Tuning a nanobody against a DUF6455 domain protein

We start with a 117-residue nanobody, modelled against a largely helical surface of a DUF6455 domain-containing protein from Rhodobacterales. Every structure and every shift in binding here comes from computation, and none from measurement.

The target: MTIREALGSFYAVREARLGQMGDMLDITGAMTALERGLCGDSELQSAVIRCLNCRNDEACKAWLAKAEHGAPPPSFCPNAQLFDGLRPR

The starting nanobody: QVQLQESGGGLVEAGGSLRLSCLGSGLTLGNYYMGWFRQAPGKEREFVASINRYGSRTNYADSVKGRFTISRDNAKNTVYLQMSSLKPEDTAVYYCAGFLPGRGYVWGQGTQVTVSS

The two are predicted to dock like this:
Amino acid sequence: MTIREALGSFYAVREARLGQMGDMLDITGAMTALERGLCGDSELQSAVIRCLNCRNDEACKAWLAKAEHGAPPPSFCPNAQLFDGLRPR
Amino acid sequence: QVQLQESGGGLVEAGGSLRLSCLGSGLTLGNYYMGWFRQAPGKEREFVASINRYGSRTNYADSVKGRFTISRDNAKNTVYLQMSSLKPEDTAVYYCAGFLPGRGYVWGQGTQVTVSS
Repeated sequence: MTIREALGSFYAVREARLGQMGDMLDITGAMTALERGLCGDSELQSAVIRCLNCRNDEACKAWLAKAEHGAPPPSFCPNAQLFDGLRPR
Repeated sequence: QVQLQESGGGLVEAGGSLRLSCLGSGLTLGNYYMGWFRQAPGKEREFVASINRYGSRTNYADSVKGRFTISRDNAKNTVYLQMSSLKPEDTAVYYCAGFLPGRGYVWGQGTQVTVSS
């Protein structure tokens, strides 16, 4: 395995994880707040880091596959509090 | 680097239709939440429409609901905005944008839409 191949694989995994984060934002209804700039840049960067370091990838995929649109973020998500605060009330 | 290229703008009479296209290069749009925004002279850029990665969920500004339709074809790496029943108030530069957490927003160069009465 070359260094280029190892970096390519790392970035592919990272992109997939961030896609799941985007799905979570969409399903929970938090995406609208982000689209309108209501989450600060540093808060979003911290959320990205928490998601990339998350060990609950399989639970996240399972939840995303079954969740009804508008559902609150699941408790296993390290960003649950942030996303819940961004949801329309 | 990563680029979004809009096309399909132009001059159209009120009541007319246009279809805008947004093509990604160096960017796999299927990983992105995509949207259309517009900016009229002297005004702030405003949200028009958005679509999730799968095309299964869309959102529209109230001013365009029922007249505009956002769609995507991930196989062609393209996002569309079908505009119908156009009004002079729709005159603006239309921008395609993509959002991915961690990358932020990626913007196109814009395409001019001018609706004459």

Numbering runs straight along each chain, with no antibody scheme. The nanobody's CDR2 faces acidic side chains: R53 and Y54 meet target D23, N52 and R57 meet target D26, and S50 hydrogen-bonds to target E35. From CDR1, Y33 rests on target D26 and M31. CDR3 supplies mostly hydrophobic contacts, plus a salt bridge from R103 to target E15. Each mutant changes the running best, which for now is this design.

Our first mutant, Y33R/L100I/R103L, is a poorer predicted binder. It removes the ring lying on target D26 and M31, reshapes the leucine against target E15 and L18, and gives up the charge paired with E15. Its pose is uncertain, so we know what was taken away but not what replaces it.

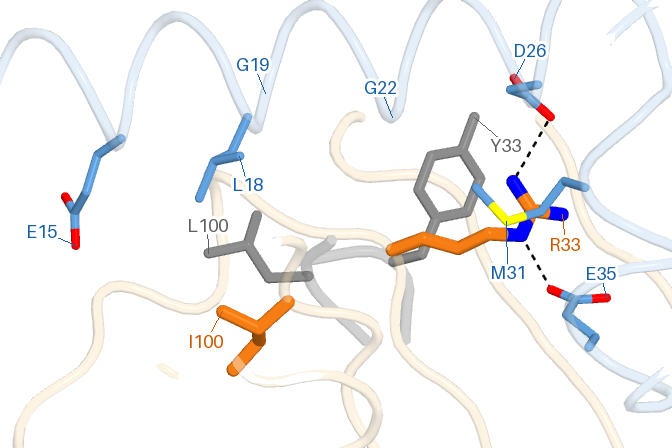
Y33R and L100I near target E15, L18, D26 and M31, with old side chains gray, new ones orange and target residues blue. Throughout, dashed lines are the polar contacts of just the one model drawn; only those that persist from model to model count as bonds in the text.

S50R/R53E/Y105S ranks far worse, and has no reliable pose. Glutamate at 53 would face target D23 with a like charge, while arginine may be too large for the spot where serine bonded to target E35. The tyrosine that reached the backbone of target L34 is also gone.

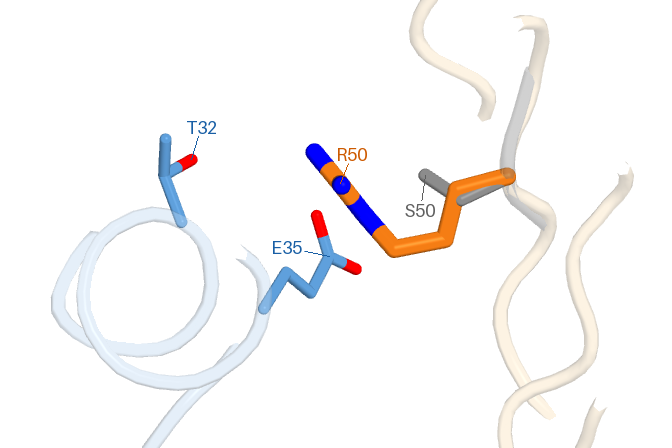
S50R laid onto the earlier design's pose, beside target T32 and E35.

Next, Y33N/Y54H/R103L is expected to reduce affinity. It shrinks the tyrosines that lay against target D26, M31 and D23, and again removes the partner of target E15. Without a trustworthy model of the complex, we cannot say which loss matters.

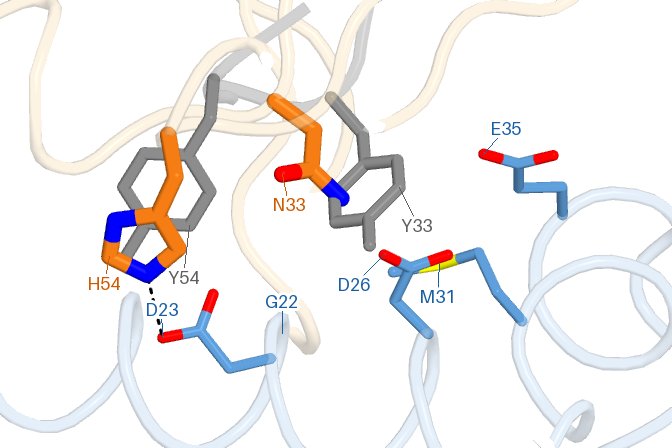
Y33N and Y54H near target D23, D26 and M31.

R53K/P101V ranks worse, and its placement is unclear. Lysine keeps the charge, but may not reproduce the way arginine lies on target G19 while pairing with D23. Valine frees a backbone that proline constrained next to target M21 and G22.

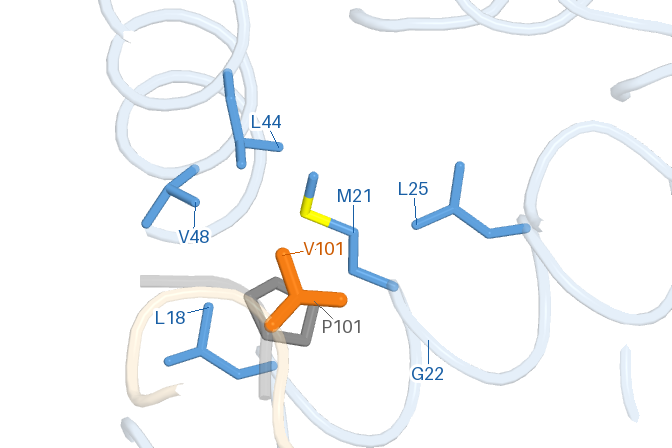
P101V among target L18, M21, G22 and L25.

With R53H/F99E/G102V we get a much poorer predicted binder. There is no dependable pose, but one suspect is the carboxylate put where phenylalanine met target M31, L34 and L44, since burying charge is costly. Histidine is also an unlikely salt-bridge partner for target D23, and valine adds bulk where glycine only grazed the surface.

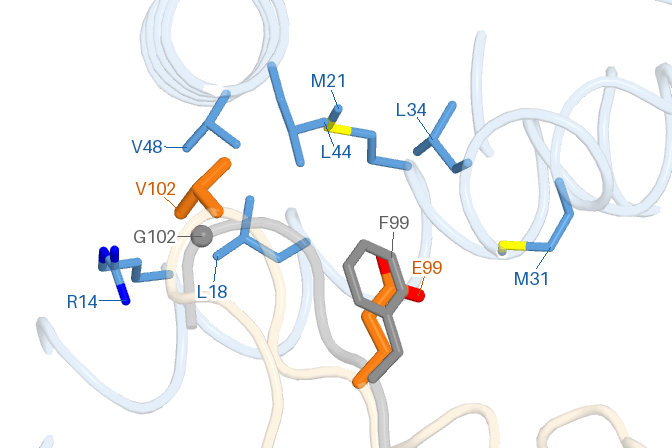
F99E and G102V laid onto the earlier design's pose, near target L18, M31, L34 and L44.

N31Y/S50L/N52K is predicted to destabilize the complex. Binder N31 made only glancing contact with target E15, whereas S50 and N52 hydrogen-bonded to target E35 and D26. Replacing those two small polar groups may be the cost, though the new arrangement is unresolved.

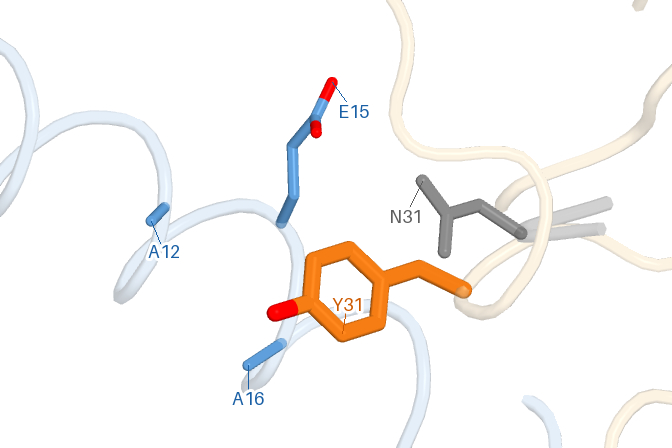
N31Y beside target A12, E15 and A16.

Y33F/R57Y also ranks worse, with no settled pose. Position 33 loses only a hydroxyl. Position 57 loses an arginine that formed a salt bridge with target D26 and a hydrogen bond with target H69, which looks like the greater sacrifice.

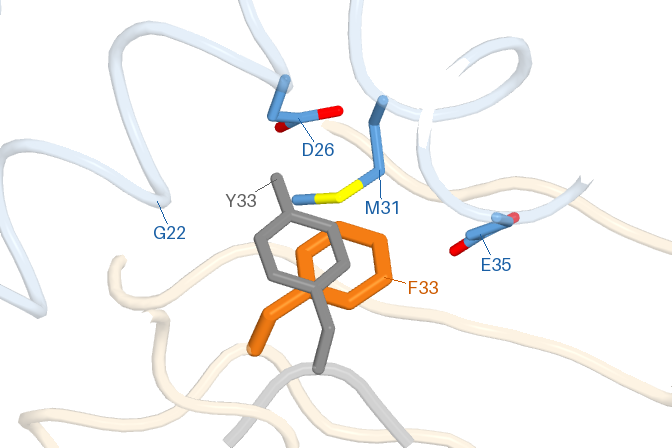
Y33F near target D26, M31 and E35.

Y54F/R57K/R103L is a poorer predicted binder. Phenylalanine cannot make tyrosine's hydrogen bond to target D23, lysine may struggle to span target D26 and H69, and leucine cannot pair with target E15. This is inference from the old contacts, as the mutant cannot be placed reliably.

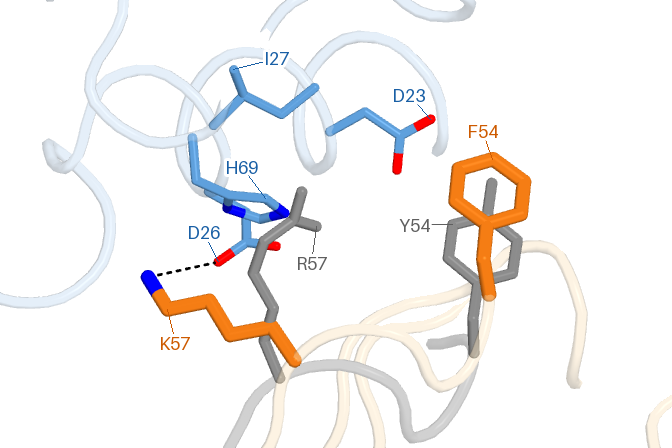
R57K and Y54F with target D23, D26 and H69.

F99I/G102I/R103F ranks far better and becomes the running best. The nanobody shifts. Its I99 keeps target M31 and L34 and trades L44 for E35, F103 lies against target Y11, and I102 finds no steady partner. Target E15 loses its salt bridge but is picked up by binder N31, through a hydrogen bond, and by binder Y32. Binder P101 leaves target M21. So that salt bridge is dispensable here, although no single change can claim the gain.

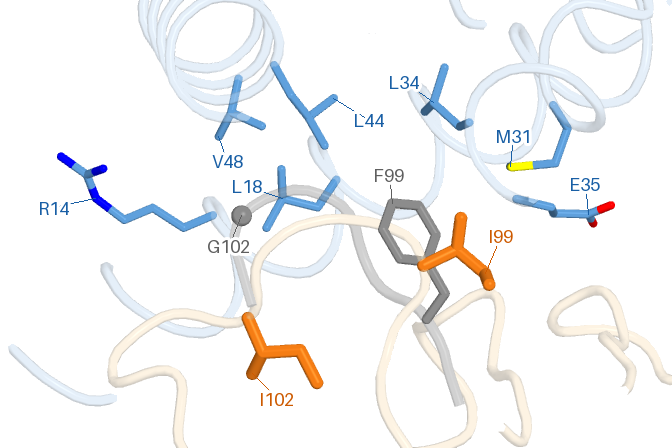
F99I and G102I near target L18, M31, L34, E35 and L44.

On this new background, N31H/N52Y/R57K is expected to reduce affinity sharply. It alters the fresh link to target E15 and the arginine holding target D26 and H69, and puts a large ring where N52 just brushed D26. The pose is too uncertain to separate these effects.

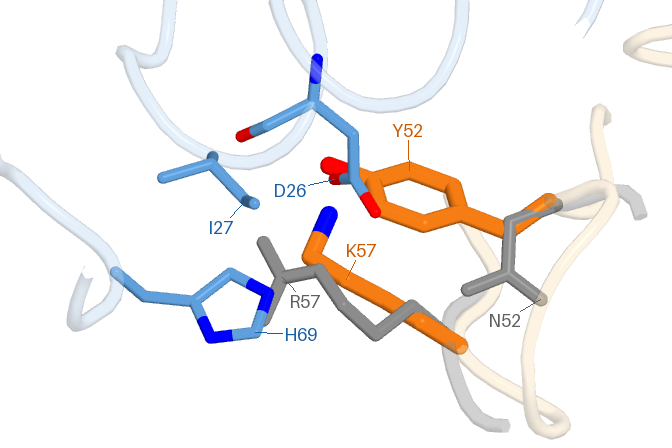
R57K and N52Y laid onto the earlier design's pose, by target D26, I27 and H69.

T28I/Y33N/Y54H leaves predicted binding about the same and is not kept. Binder N33 retains target M31 and hydrogen-bonds to the backbone of target G22, H54 preserves the bond to target D23, and I28 has no lasting contact. Elsewhere, some packing is gained and some lost. Apparently smaller polar residues can stand in for both tyrosines in this setting.

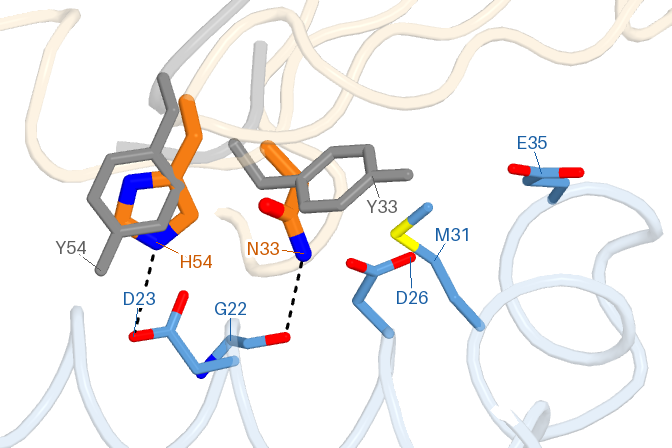
Y33N and Y54H with target G22, D23, D26 and M31.

T28D/N52T ranks far worse and yields no reliable pose. The old residues only skimmed target E15 and D26, so their contacts hardly explain so large a drop. Perhaps aspartate repels target E15, or branched threonine disturbs the shape of CDR2.

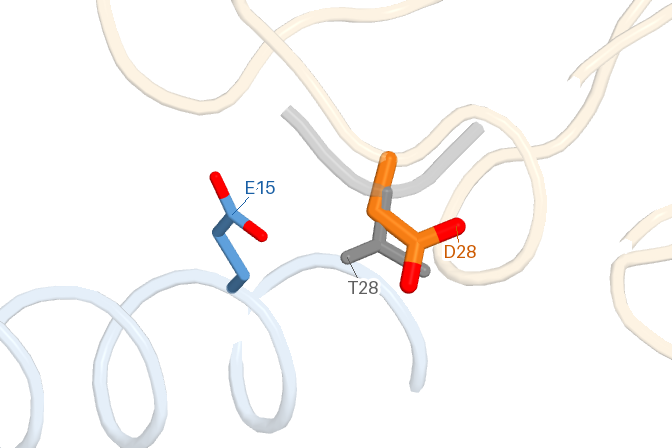
T28D next to target E15.

Y33W/S50Y is predicted to destabilize the complex greatly. Tryptophan keeps target D26 but loses M31, and tyrosine fails to replace serine's bond to target E35. The nanobody moves, picking up other contacts but breaking the hydrogen bonds from its N31 to target E15 and its R57 to target H69. The added bulk probably does not fit.

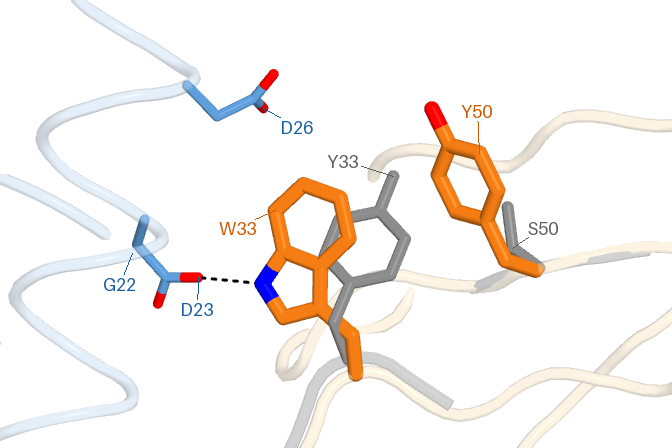
Y33W and S50Y near target G22, D23 and D26, with the old binder laid onto the new pose.

Y33R/I99F/L100I gives a much poorer predicted binder, of uncertain orientation. It brings a charge toward target M31, restores the ring where isoleucine met target M31, L34 and E35, and reshapes a leucine now resting on target M21 and L25. Any of these could spoil the hydrophobic fit.

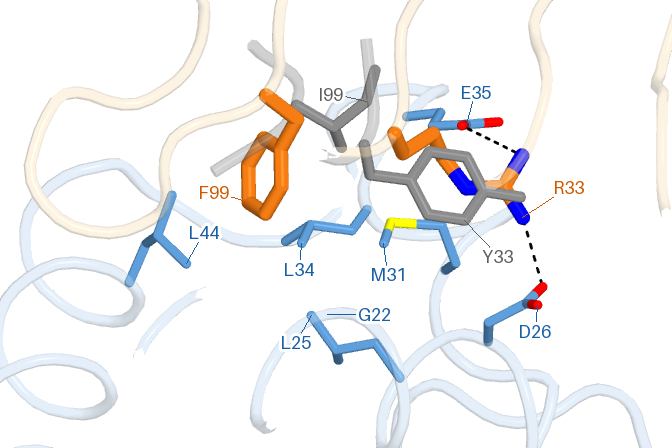
I99F and Y33R near target D26, M31, L34 and E35.

G26Q/S50N ranks far worse too, again without a clear pose. Even asparagine may be too large to copy serine's approach to target E35. But binder G26, despite having no steady contact, could matter for the backbone shape of CDR1.

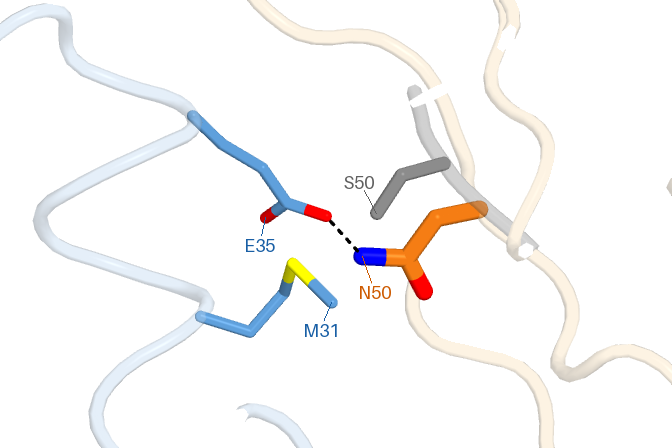
S50N beside target M31 and E35.

Y54H/P101F/F103L is expected to reduce affinity. This time histidine only grazes target D23. Phenylalanine at 101 loses proline's contacts with target L44 and V48, while position 103 moves from target Y11 to Q45 and V48. The new packing seems not to repay the losses.

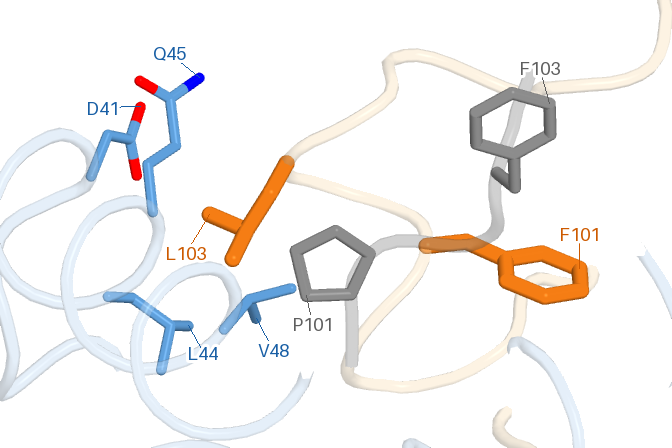
F103L and P101F near target L44, Q45 and V48, with the old binder laid onto the new pose.

T28S/S56N/N59G is a better predicted binder, and we carry it forward. The contacts do not really explain why. Position 28 still skims target E15, position 56 still lacks a steady partner, and glycine gives up a hydrogen bond to target E35. Binder Y33 gains contact with target G22, while binder Y32 loses a hydrogen bond to target E15.

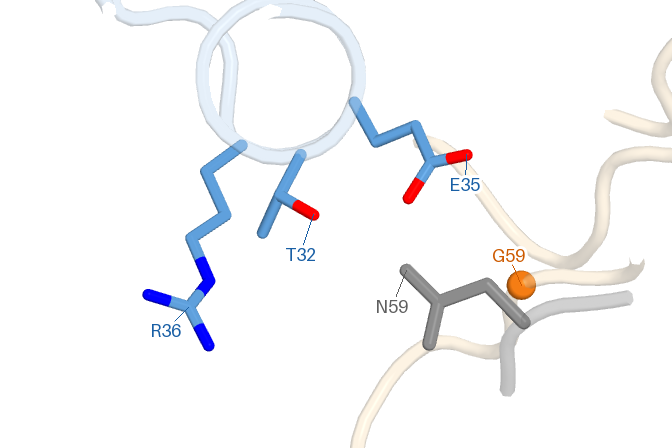
N59G near target T32, E35 and R36.

P101E/Y105W is predicted to stabilize the complex and becomes the running best. Tyrosine lay against target D41, whereas tryptophan covers target L34 and L44, a natural match for its broad ring. Glutamate surrenders proline's packing on target L44, Q45 and V48 and makes only light contact. As the pose shifts, binder Y33 and F37 engage target E35, and I99 moves from target M31 to L44. Tryptophan is a tempting explanation, but the two changes are not tested apart.

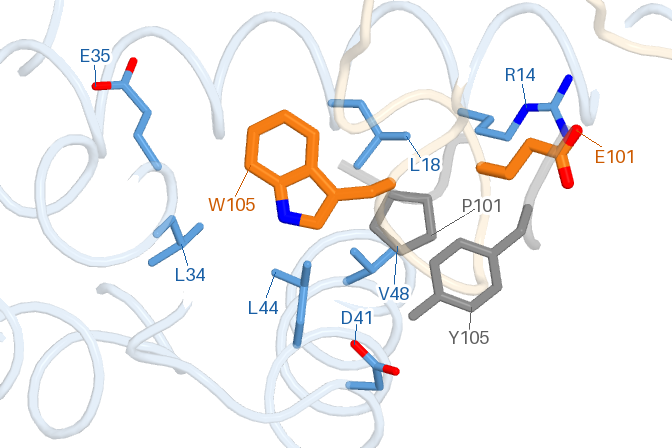
P101E and Y105W among target L18, L34, D41, L44 and V48.

Y54T/F103Y ranks about level with the running best, which stays as it is. Either ring at 103 lies on target Q45. Threonine loses the hydrogen bond to target D23, while the backbone of binder S28 gains one to target E15. The lost bond may be minor, or the new one may offset it.

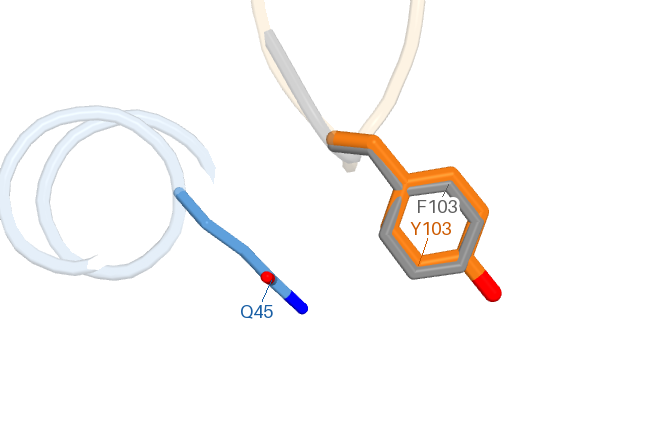
F103Y beside target Q45.

The best design overall is therefore T28S/S56N/N59G/F99I/P101E/G102I/R103F/Y105W, a far better predicted binder than the one we started with.

Its sequence: QVQLQESGGGLVEAGGSLRLSCLGSGLSLGNYYMGWFRQAPGKEREFVASINRYGNRTGYADSVKGRFTISRDNAKNTVYLQMSSLKPEDTAVYYCAGILEIFGWVWGQGTQVTVSS

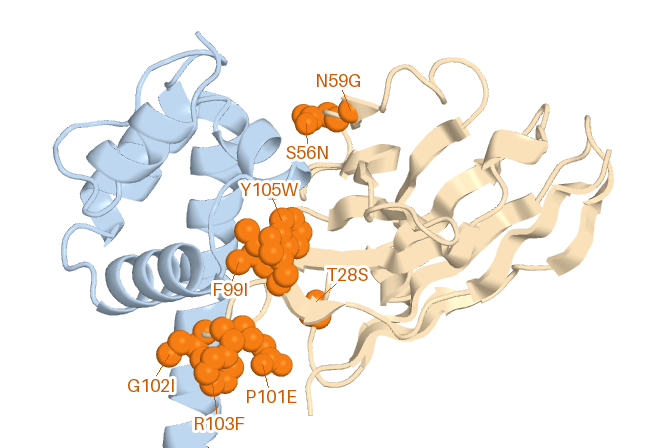
The final complex, with the target pale blue, the nanobody pale orange and side chains that differ from the start as orange spheres.

So what does this target want? On its acidic side, the predictions favor arginines at binder positions 53 and 57, facing target D23 and D26, a small hydrogen-bonding serine at 50 for target E35, and asparagine at 31 for target E15. They also favor keeping binder N52, light as its contact becomes. Every mutant that alters one of these ranks lower, though always with other changes alongside. Tyrosines at 33 and 54 combine a ring with a hydrogen-bonding group, but smaller polar residues are sometimes tolerated there.

From CDR3, the predictions favor hydrophobic side chains: isoleucines at 99 and 102 against target L44 and I49, an aromatic ring at 103 on target Q45, and tryptophan at 105 over target L34 and L44. Binder Y32 adds packing on target E15 and L18, and the framework's F37 and F47 rest on target E35. The things to avoid, judging from these combined changes, are extra bulk at binder positions 50 and 52, arginine or tryptophan at 33, and negative charge at 28, 53 or 99, where it would face the target's own acids or its hydrophobic patch.